# Mutating a nanobody against a putative gamma-glutamylcyclotransferase

The target was a putative gamma-glutamylcyclotransferase from Chlorellaceae: MVVLPSRSGIDLGSERLRHRFTIGWALMTDIFVYGTLQYPEVLRALIGRVPDLTPATLTGYRRYCVSQQVFPAIIPGEADDSVKGYTLYGLNAHEVKVMDEFESEEYVKTAGAVLNAETGRPESVLYYVWHPSLESQLERRSWSPEAFREQHLQAYTKMCIEFAAELRSRAQW

Starting nanobody, numbered sequentially along the chain: EVQLVESGGGLVQTGDSLRLSCAASGSTEGIYLMAWFRQAPGKQRELVARVWLSGLTRYADFAKVRFTISRDTAKQTVYLQMSSLRPEDTAVYYCAVKTLDGTYWGQGTQVTVSS

Modelled complex:
Amino acid sequence: MVVLPSRSGIDLGSERLRHRFTIGWALMTDIFVYGTLQYPEVLRALIGRVPDLTPATLTGYRRYCVSQQVFPAIIPGEADDSVKGYTLYGLNAHEVKVMDEFESEEYVKTAGAVLNAETGRPESVLYYVWHPSLESQLERRSWSPEAFREQHLQAYTKMCIEFAAELRSRAQW
Amino acid sequence: EVQLVESGGGLVQTGDSLRLSCAASGSTEGIYLMAWFRQAPGKQRELVARVWLSGLTRYADFAKVRFTISRDTAKQTVYLQMSSLRPEDTAVYYCAVKTLDGTYWGQGTQVTVSS
């Protein structure tokens, strides 16, 4: 009885349209990344491809080093603070699940907007914000993408390959 | 370089519980995986459990019900809670970690479970 207006008066149009858009056809996600996930090597290791991506800026946040870690986190900052990164386009549900598992409980997936650096226009995205209860684990110094690339990217990518294998139940020690 | 110190082993009876601890010190930046292994007399070393920095855990089949791995990130310490111990759990238990710079092992702690 999927589309039956079994009555006197009928109003099927708007209900039918809402139904079609809720079937998961629109379950593609754009994610802003600002840390280790912005590198093609890491993306390929975790989700098997490099999505389309464009430089972008998230305003109102600051990016810090995480104590004793090589990766960064963001927390809310002043209105004129900003974080440069990339928007990844068109992630499917499986790819988002892999990224959520990789970020785990320390980050909160958050909805907002970034400025597309090529068009200058705002775009709706998701991004990972450090859990507020864990702010004491952040150092008050900026994280350097260049230093990470030079010093850690290769070894970090190998770790990401291992993590992806663990999710497939194929990890070796 | 990372140094690992295990503790909590000992002699116990069948059915008892034990909690093993392993504290990491030194250059602990970049630890991403912590694990417990064991080696019984005459057998090869085998994985017991591991925990990723993300919190993801994995257990050997024999450990899934009776053992729990956990970590305290602030202390850079990994734990193995062992319950319902059996004589076949008798082994030297080793802590291991993977870092971005390499893999490190502890010296081991003896667990002996008597009938």

All structures and binding outcomes described here were predicted by a model, not measured.

## T57→I

The CDR2 mutation T57→I made the modelled interaction stronger, and this variant became the working design. Neither threonine nor isoleucine touched the target consistently, so the contacts did not explain the gain.

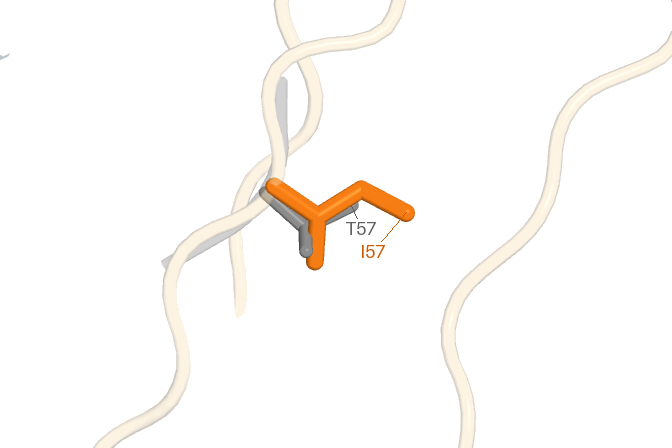
T57→I, with the old side chain gray and the new one orange; target residues, blue in close-ups, are too distant to appear. These views use one predicted model apiece and draw its polar contacts as dashes; the text goes by what most predictions agree on, which may be fewer bonds.

## Y32→L + L53→Y + S54→G + L100→I

With Y32→L + L53→Y + S54→G + L100→I, spanning all three CDRs, the modelled interaction became much weaker. The nanobody shifted, and its residue 32 lost packing against target M159 and a hydrogen bond to target E162, which a leucine side chain cannot form.

Binder residue 53 moved from the target's Q69 and F71 to its H152, A155, Y156 and M159. Glycine 54 traded target F102, S104 and F163 for a backbone hydrogen bond with V70, while isoleucine 100 only grazed target K158. No single mutation could be blamed.

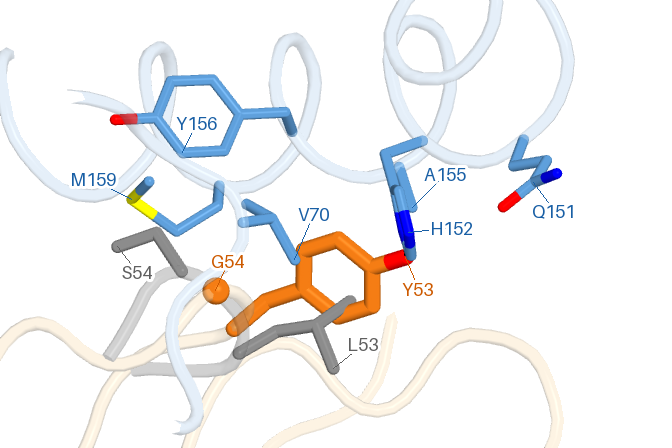
L53→Y and S54→G near target V70, H152, Y156 and M159, with the old binder overlaid on the new pose.

## S54→M

On its own, S54→M in CDR2 weakened the modelled interaction. Methionine, like serine, lay against target F102 and F163 and made a backbone hydrogen bond to S104. Elsewhere, binder R71 lost its salt bridge to target E106, and binder T103 left target W173. In this setting, the longer side chain may have disturbed other contacts without adding any.

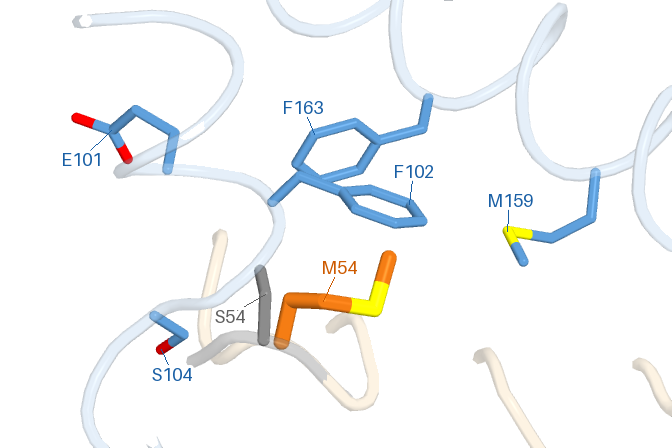
S54→M beside target F102, S104 and F163.

## E29→D + A35→L + W52→L + G55→N

After E29→D + A35→L + W52→L + G55→N, the modelled interaction was far weaker, and the variant could not be placed reliably. In the working design, W52 of CDR2 had covered the target's helical M159, E162, F163 and E166 and hydrogen-bonded to E166. Leucine offers neither that broad ring nor a side-chain donor. This was a plausible cause, but binder E29 and A35 had also made contacts, with target Q68 and W173 respectively.

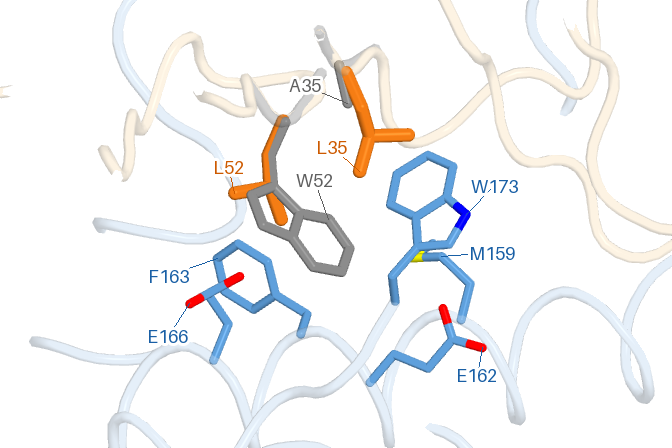
W52→L and A35→L overlaid on the earlier pose, near target M159, F163, E166 and W173.

## E29→Y + S54→D

Combining E29→Y in CDR1 with S54→D in CDR2 greatly weakened the modelled interaction, leaving no trustworthy pose. Binder E29 had rested on target Q68, and binder S54 on target F102 and F163. Burying a carboxylate beside those aromatic rings could have been costly, although the tyrosine may also have contributed.

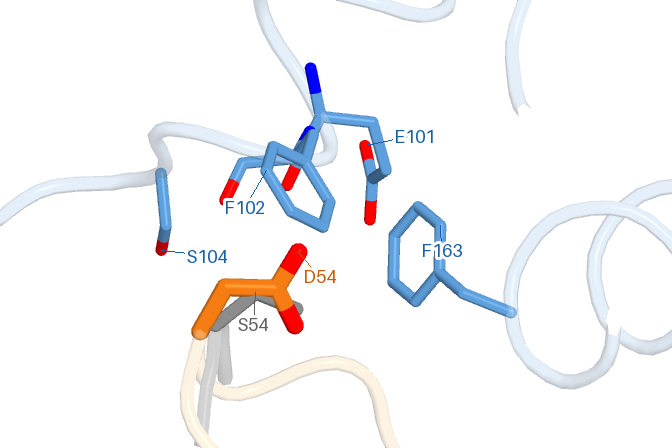
S54→D overlaid on the earlier pose, near target E101, F102, S104 and F163.

## Y32→L + L33→Y + L53→M + S54→Y

The variant Y32→L + L33→Y + L53→M + S54→Y gave a much weaker modelled interaction, and its position on the target was uncertain. It lacked the Y32 hydroxyl that had reached target E162. The new tyrosines may also have been too bulky, at binder position 33 against target W173 and at position 54 against target F102 and F163.

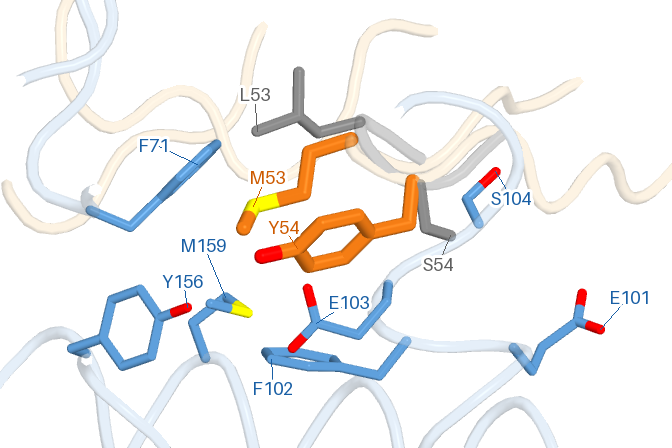
S54→Y and L53→M overlaid on the earlier pose, near target F71, F102 and S104.

## K98→E + T103→D

Introducing K98→E + T103→D into CDR3 made the modelled interaction far weaker, and no dependable complex emerged. Binder K98 had formed a salt bridge with target E162, and both replaced residues had leaned on target W173. Reversing the lysine's charge probably turned attraction into repulsion, though that mutation was not tested alone.

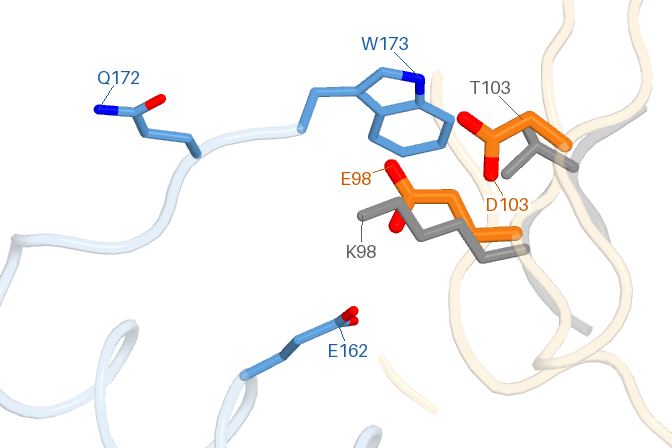
K98→E and T103→D overlaid on the earlier pose, near target E162, Q172 and W173.

## L100→I

The single CDR3 mutation L100→I weakened the modelled interaction sharply. Leucine had spanned the target's loop residue V70 and helical A155 and Y156, whereas isoleucine held only A155. Other losses included the hydrogen bond from binder Y32 to target E162. Isoleucine is the same size as leucine but branches nearer the backbone, so this patch appeared to select for shape as well as hydrophobicity.

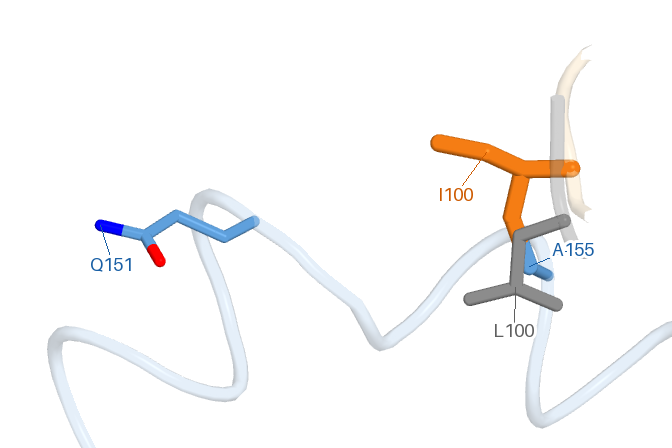
L100→I near target Q151 and A155, with the old binder overlaid on the new pose.

## S54→A + L56→A

In CDR2, S54→A + L56→A produced a much weaker modelled interaction. Binder L56 had packed against target F163 and E166, but alanine there made no lasting contact. The pose shifted, and binder A54 settled against target F102, Y156 and M159 without the backbone hydrogen bond to S104. Losing leucine's nonpolar surface may have loosened the loop, but the two effects could not be separated.

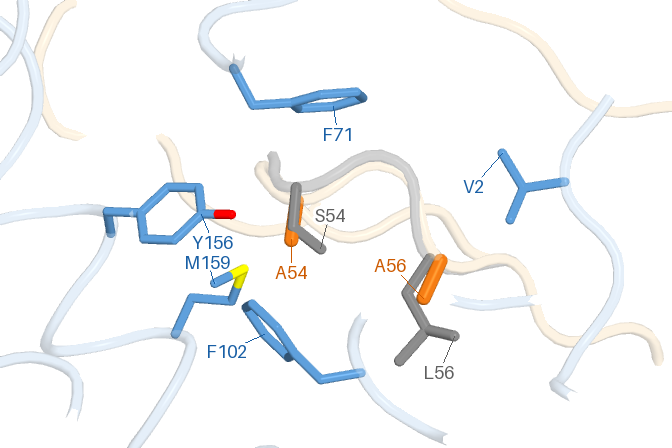
S54→A and L56→A near target F102, Y156 and M159, with the old binder overlaid on the new pose.

## G55→D

With G55→D in CDR2, the modelled interaction got weaker. Glycine had only brushed target S104. In a shifted pose, aspartate lay against target Q69 and F71, close to the negatively charged E106, while binder L53 lost its hold on target Q69 and F71. Charge repulsion or the loss of glycine's backbone freedom may have been responsible.

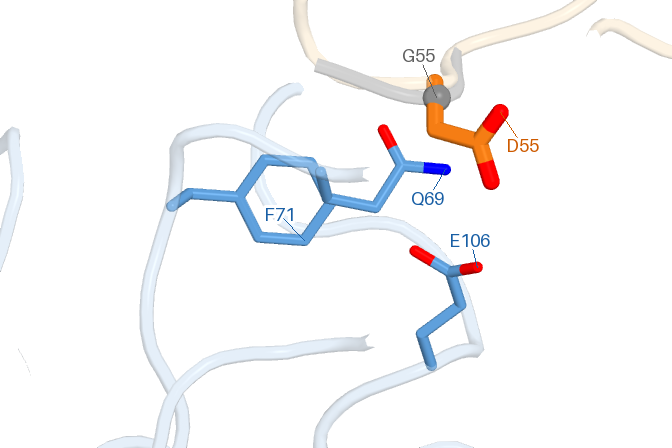
G55→D near target Q69, F71 and E106, with the old binder overlaid on the new pose.

## Y32→F + R50→Y + R58→Q + L100→V

The mutations Y32→F + R50→Y + R58→Q + L100→V greatly weakened the modelled interaction. Both CDR2 arginines had formed salt bridges with target E166, which their neutral replacements hardly reached. The nanobody shifted, and its F32 packed along the target helix without the hydrogen bond to E162. Binder V100 met target A155 and K158 but missed V70 and Y156. The lost charge pairs probably mattered, though their effect was not isolated.

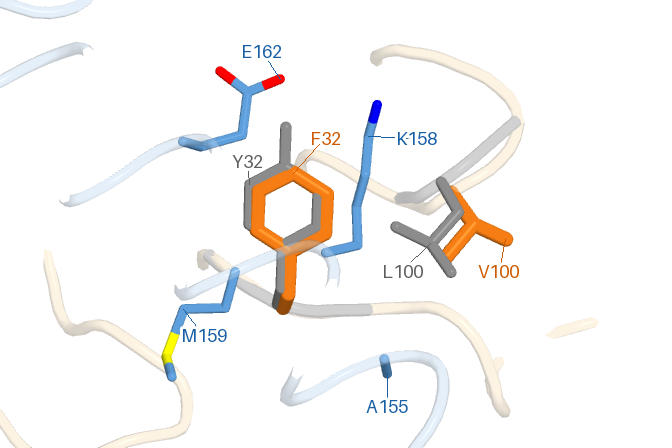
L100→V and Y32→F near target A155, K158, M159 and E162, with the old binder overlaid on the new pose.

## T28→D + L33→I + S54→T + G55→D

Together, T28→D + L33→I + S54→T + G55→D left the modelled interaction far weaker. Threonine 54 preserved serine's contacts with target F102, S104 and F163, and both aspartates merely skimmed the target. However, binder residues 33 and 35 came away from target W173. That loss may have added to the cost of G55→D, which had already been unfavorable alone.

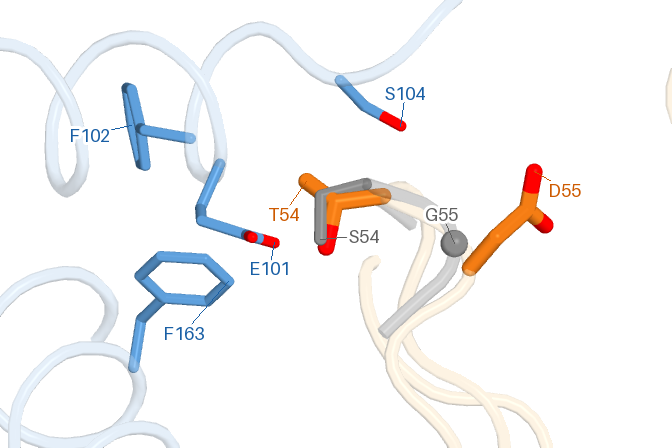
S54→T and G55→D near target E101, F102, S104 and F163.

## T28→S + G30→L + S54→T + R58→Y

For T28→S + G30→L + S54→T + R58→Y, the modelled interaction was weaker. Binder L30 gained packing against target Q69, V70 and Y156, and binder T54 kept serine's contacts. Tyrosine 58, however, gave up arginine's salt bridge and hydrogen bond to target E166, and CDR1 lost contacts with target Q68 and W173. These losses may have outweighed the new packing.

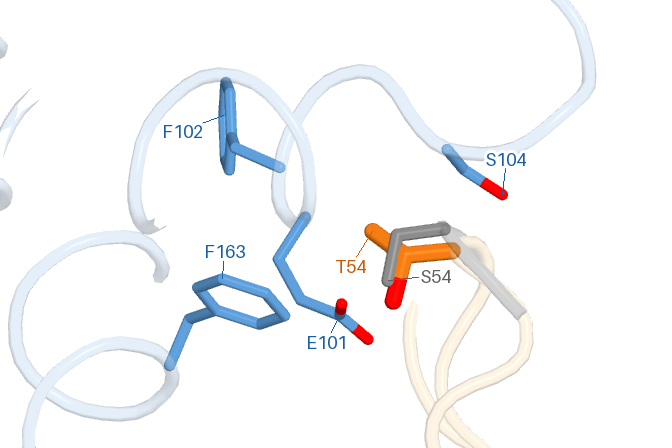
S54→T beside target E101, F102, S104 and F163.

## I31→F + L53→R

Pairing I31→F in CDR1 with L53→R in CDR2 strengthened the modelled interaction, and both joined T57→I in the working design. Leucine 53 had rested on target Q69 and F71. Arginine kept the F71 contact and formed a salt bridge with target E106, which binder R71 released. Its long aliphatic stem and charged tip plausibly suited an aromatic ring beside an acid. Binder F31 made no consistent contact, but a contribution from it could not be excluded.

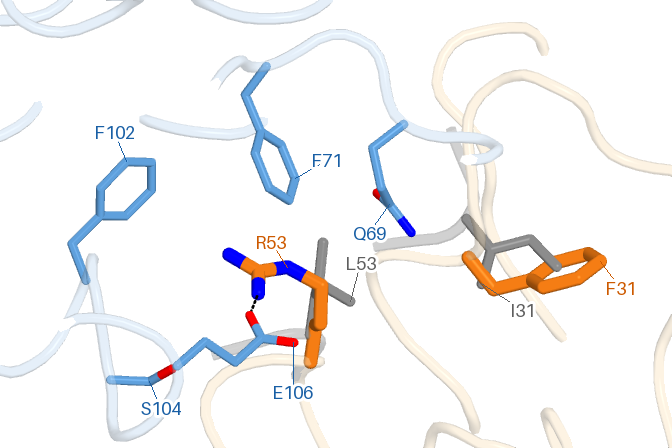
L53→R and I31→F near target Q69, F71 and E106.

## T28→I + E29→L + S54→M + T99→G

With T28→I + E29→L + S54→M + T99→G, the modelled interaction got stronger, and all four were kept. Binder E29 had by now lain against target V70 and H152, and leucine retained the nonpolar V70. Binder S54 had packed only on target F163, whereas methionine also reached F102. Binder I28 only brushed target Q68, binder G99 made no lasting contact, and framework Q76 gained packing on target Q68.

S54→M had been unfavorable alone in the earlier working design. Either its new surroundings suited it better, or the accompanying mutations outweighed its cost.

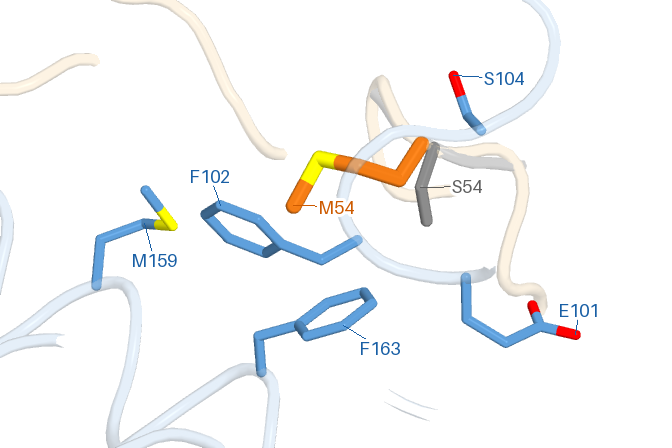
S54→M beside target F102, S104, M159 and F163.

## The final design

The best design carried T28→I + E29→L + I31→F + L53→R + S54→M + T57→I + T99→G. Its interface was predicted with confidence, and its modelled interaction was far stronger than that of the starting nanobody.

Final sequence: EVQLVESGGGLVQTGDSLRLSCAASGSILGFYLMAWFRQAPGKQRELVARVWRMGLIRYADFAKVRFTISRDTAKQTVYLQMSSLRPEDTAVYYCAVKGLDGTYWGQGTQVTVSS

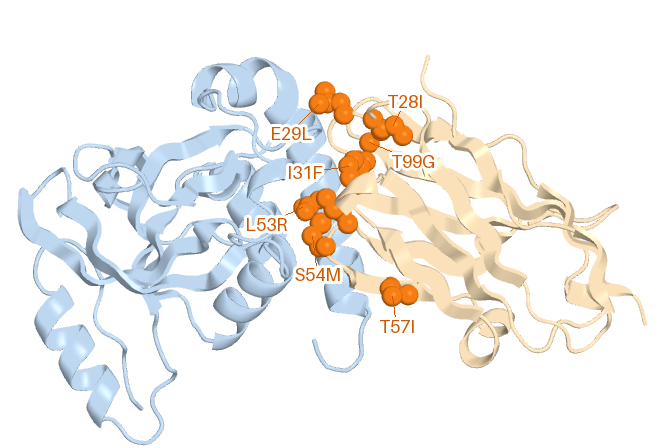
The final complex, with the target pale blue, the binder pale orange and the mutated side chains as orange spheres.

## What the target wants from a binder

The predictions favored nonpolar packing flanked by positive charge. Along the target's helical surface, binder W52 covered M159 and F163, and binder L56 covered F163 and L167. Binder L100 fitted target V70, A155 and Y156, where even isoleucine was a poor substitute. Binder R50 and R58 paired with target E166, binder K98 and Y32 engaged target E162, and binder R53 reached target F71 and E106. Leucine at binder position 29 and methionine at 54 were favored only as part of a group, while isoleucine at 57 helped without an evident contact.

The predictions disfavored aspartate at binder position 55, near target E106, and branching close to the backbone at position 100. On the less certain evidence of combined mutations, they also disfavored acids at binder positions 54 and 98, smaller side chains at 52 and 56, and removal of the Y32 hydroxyl or the arginines facing target E166.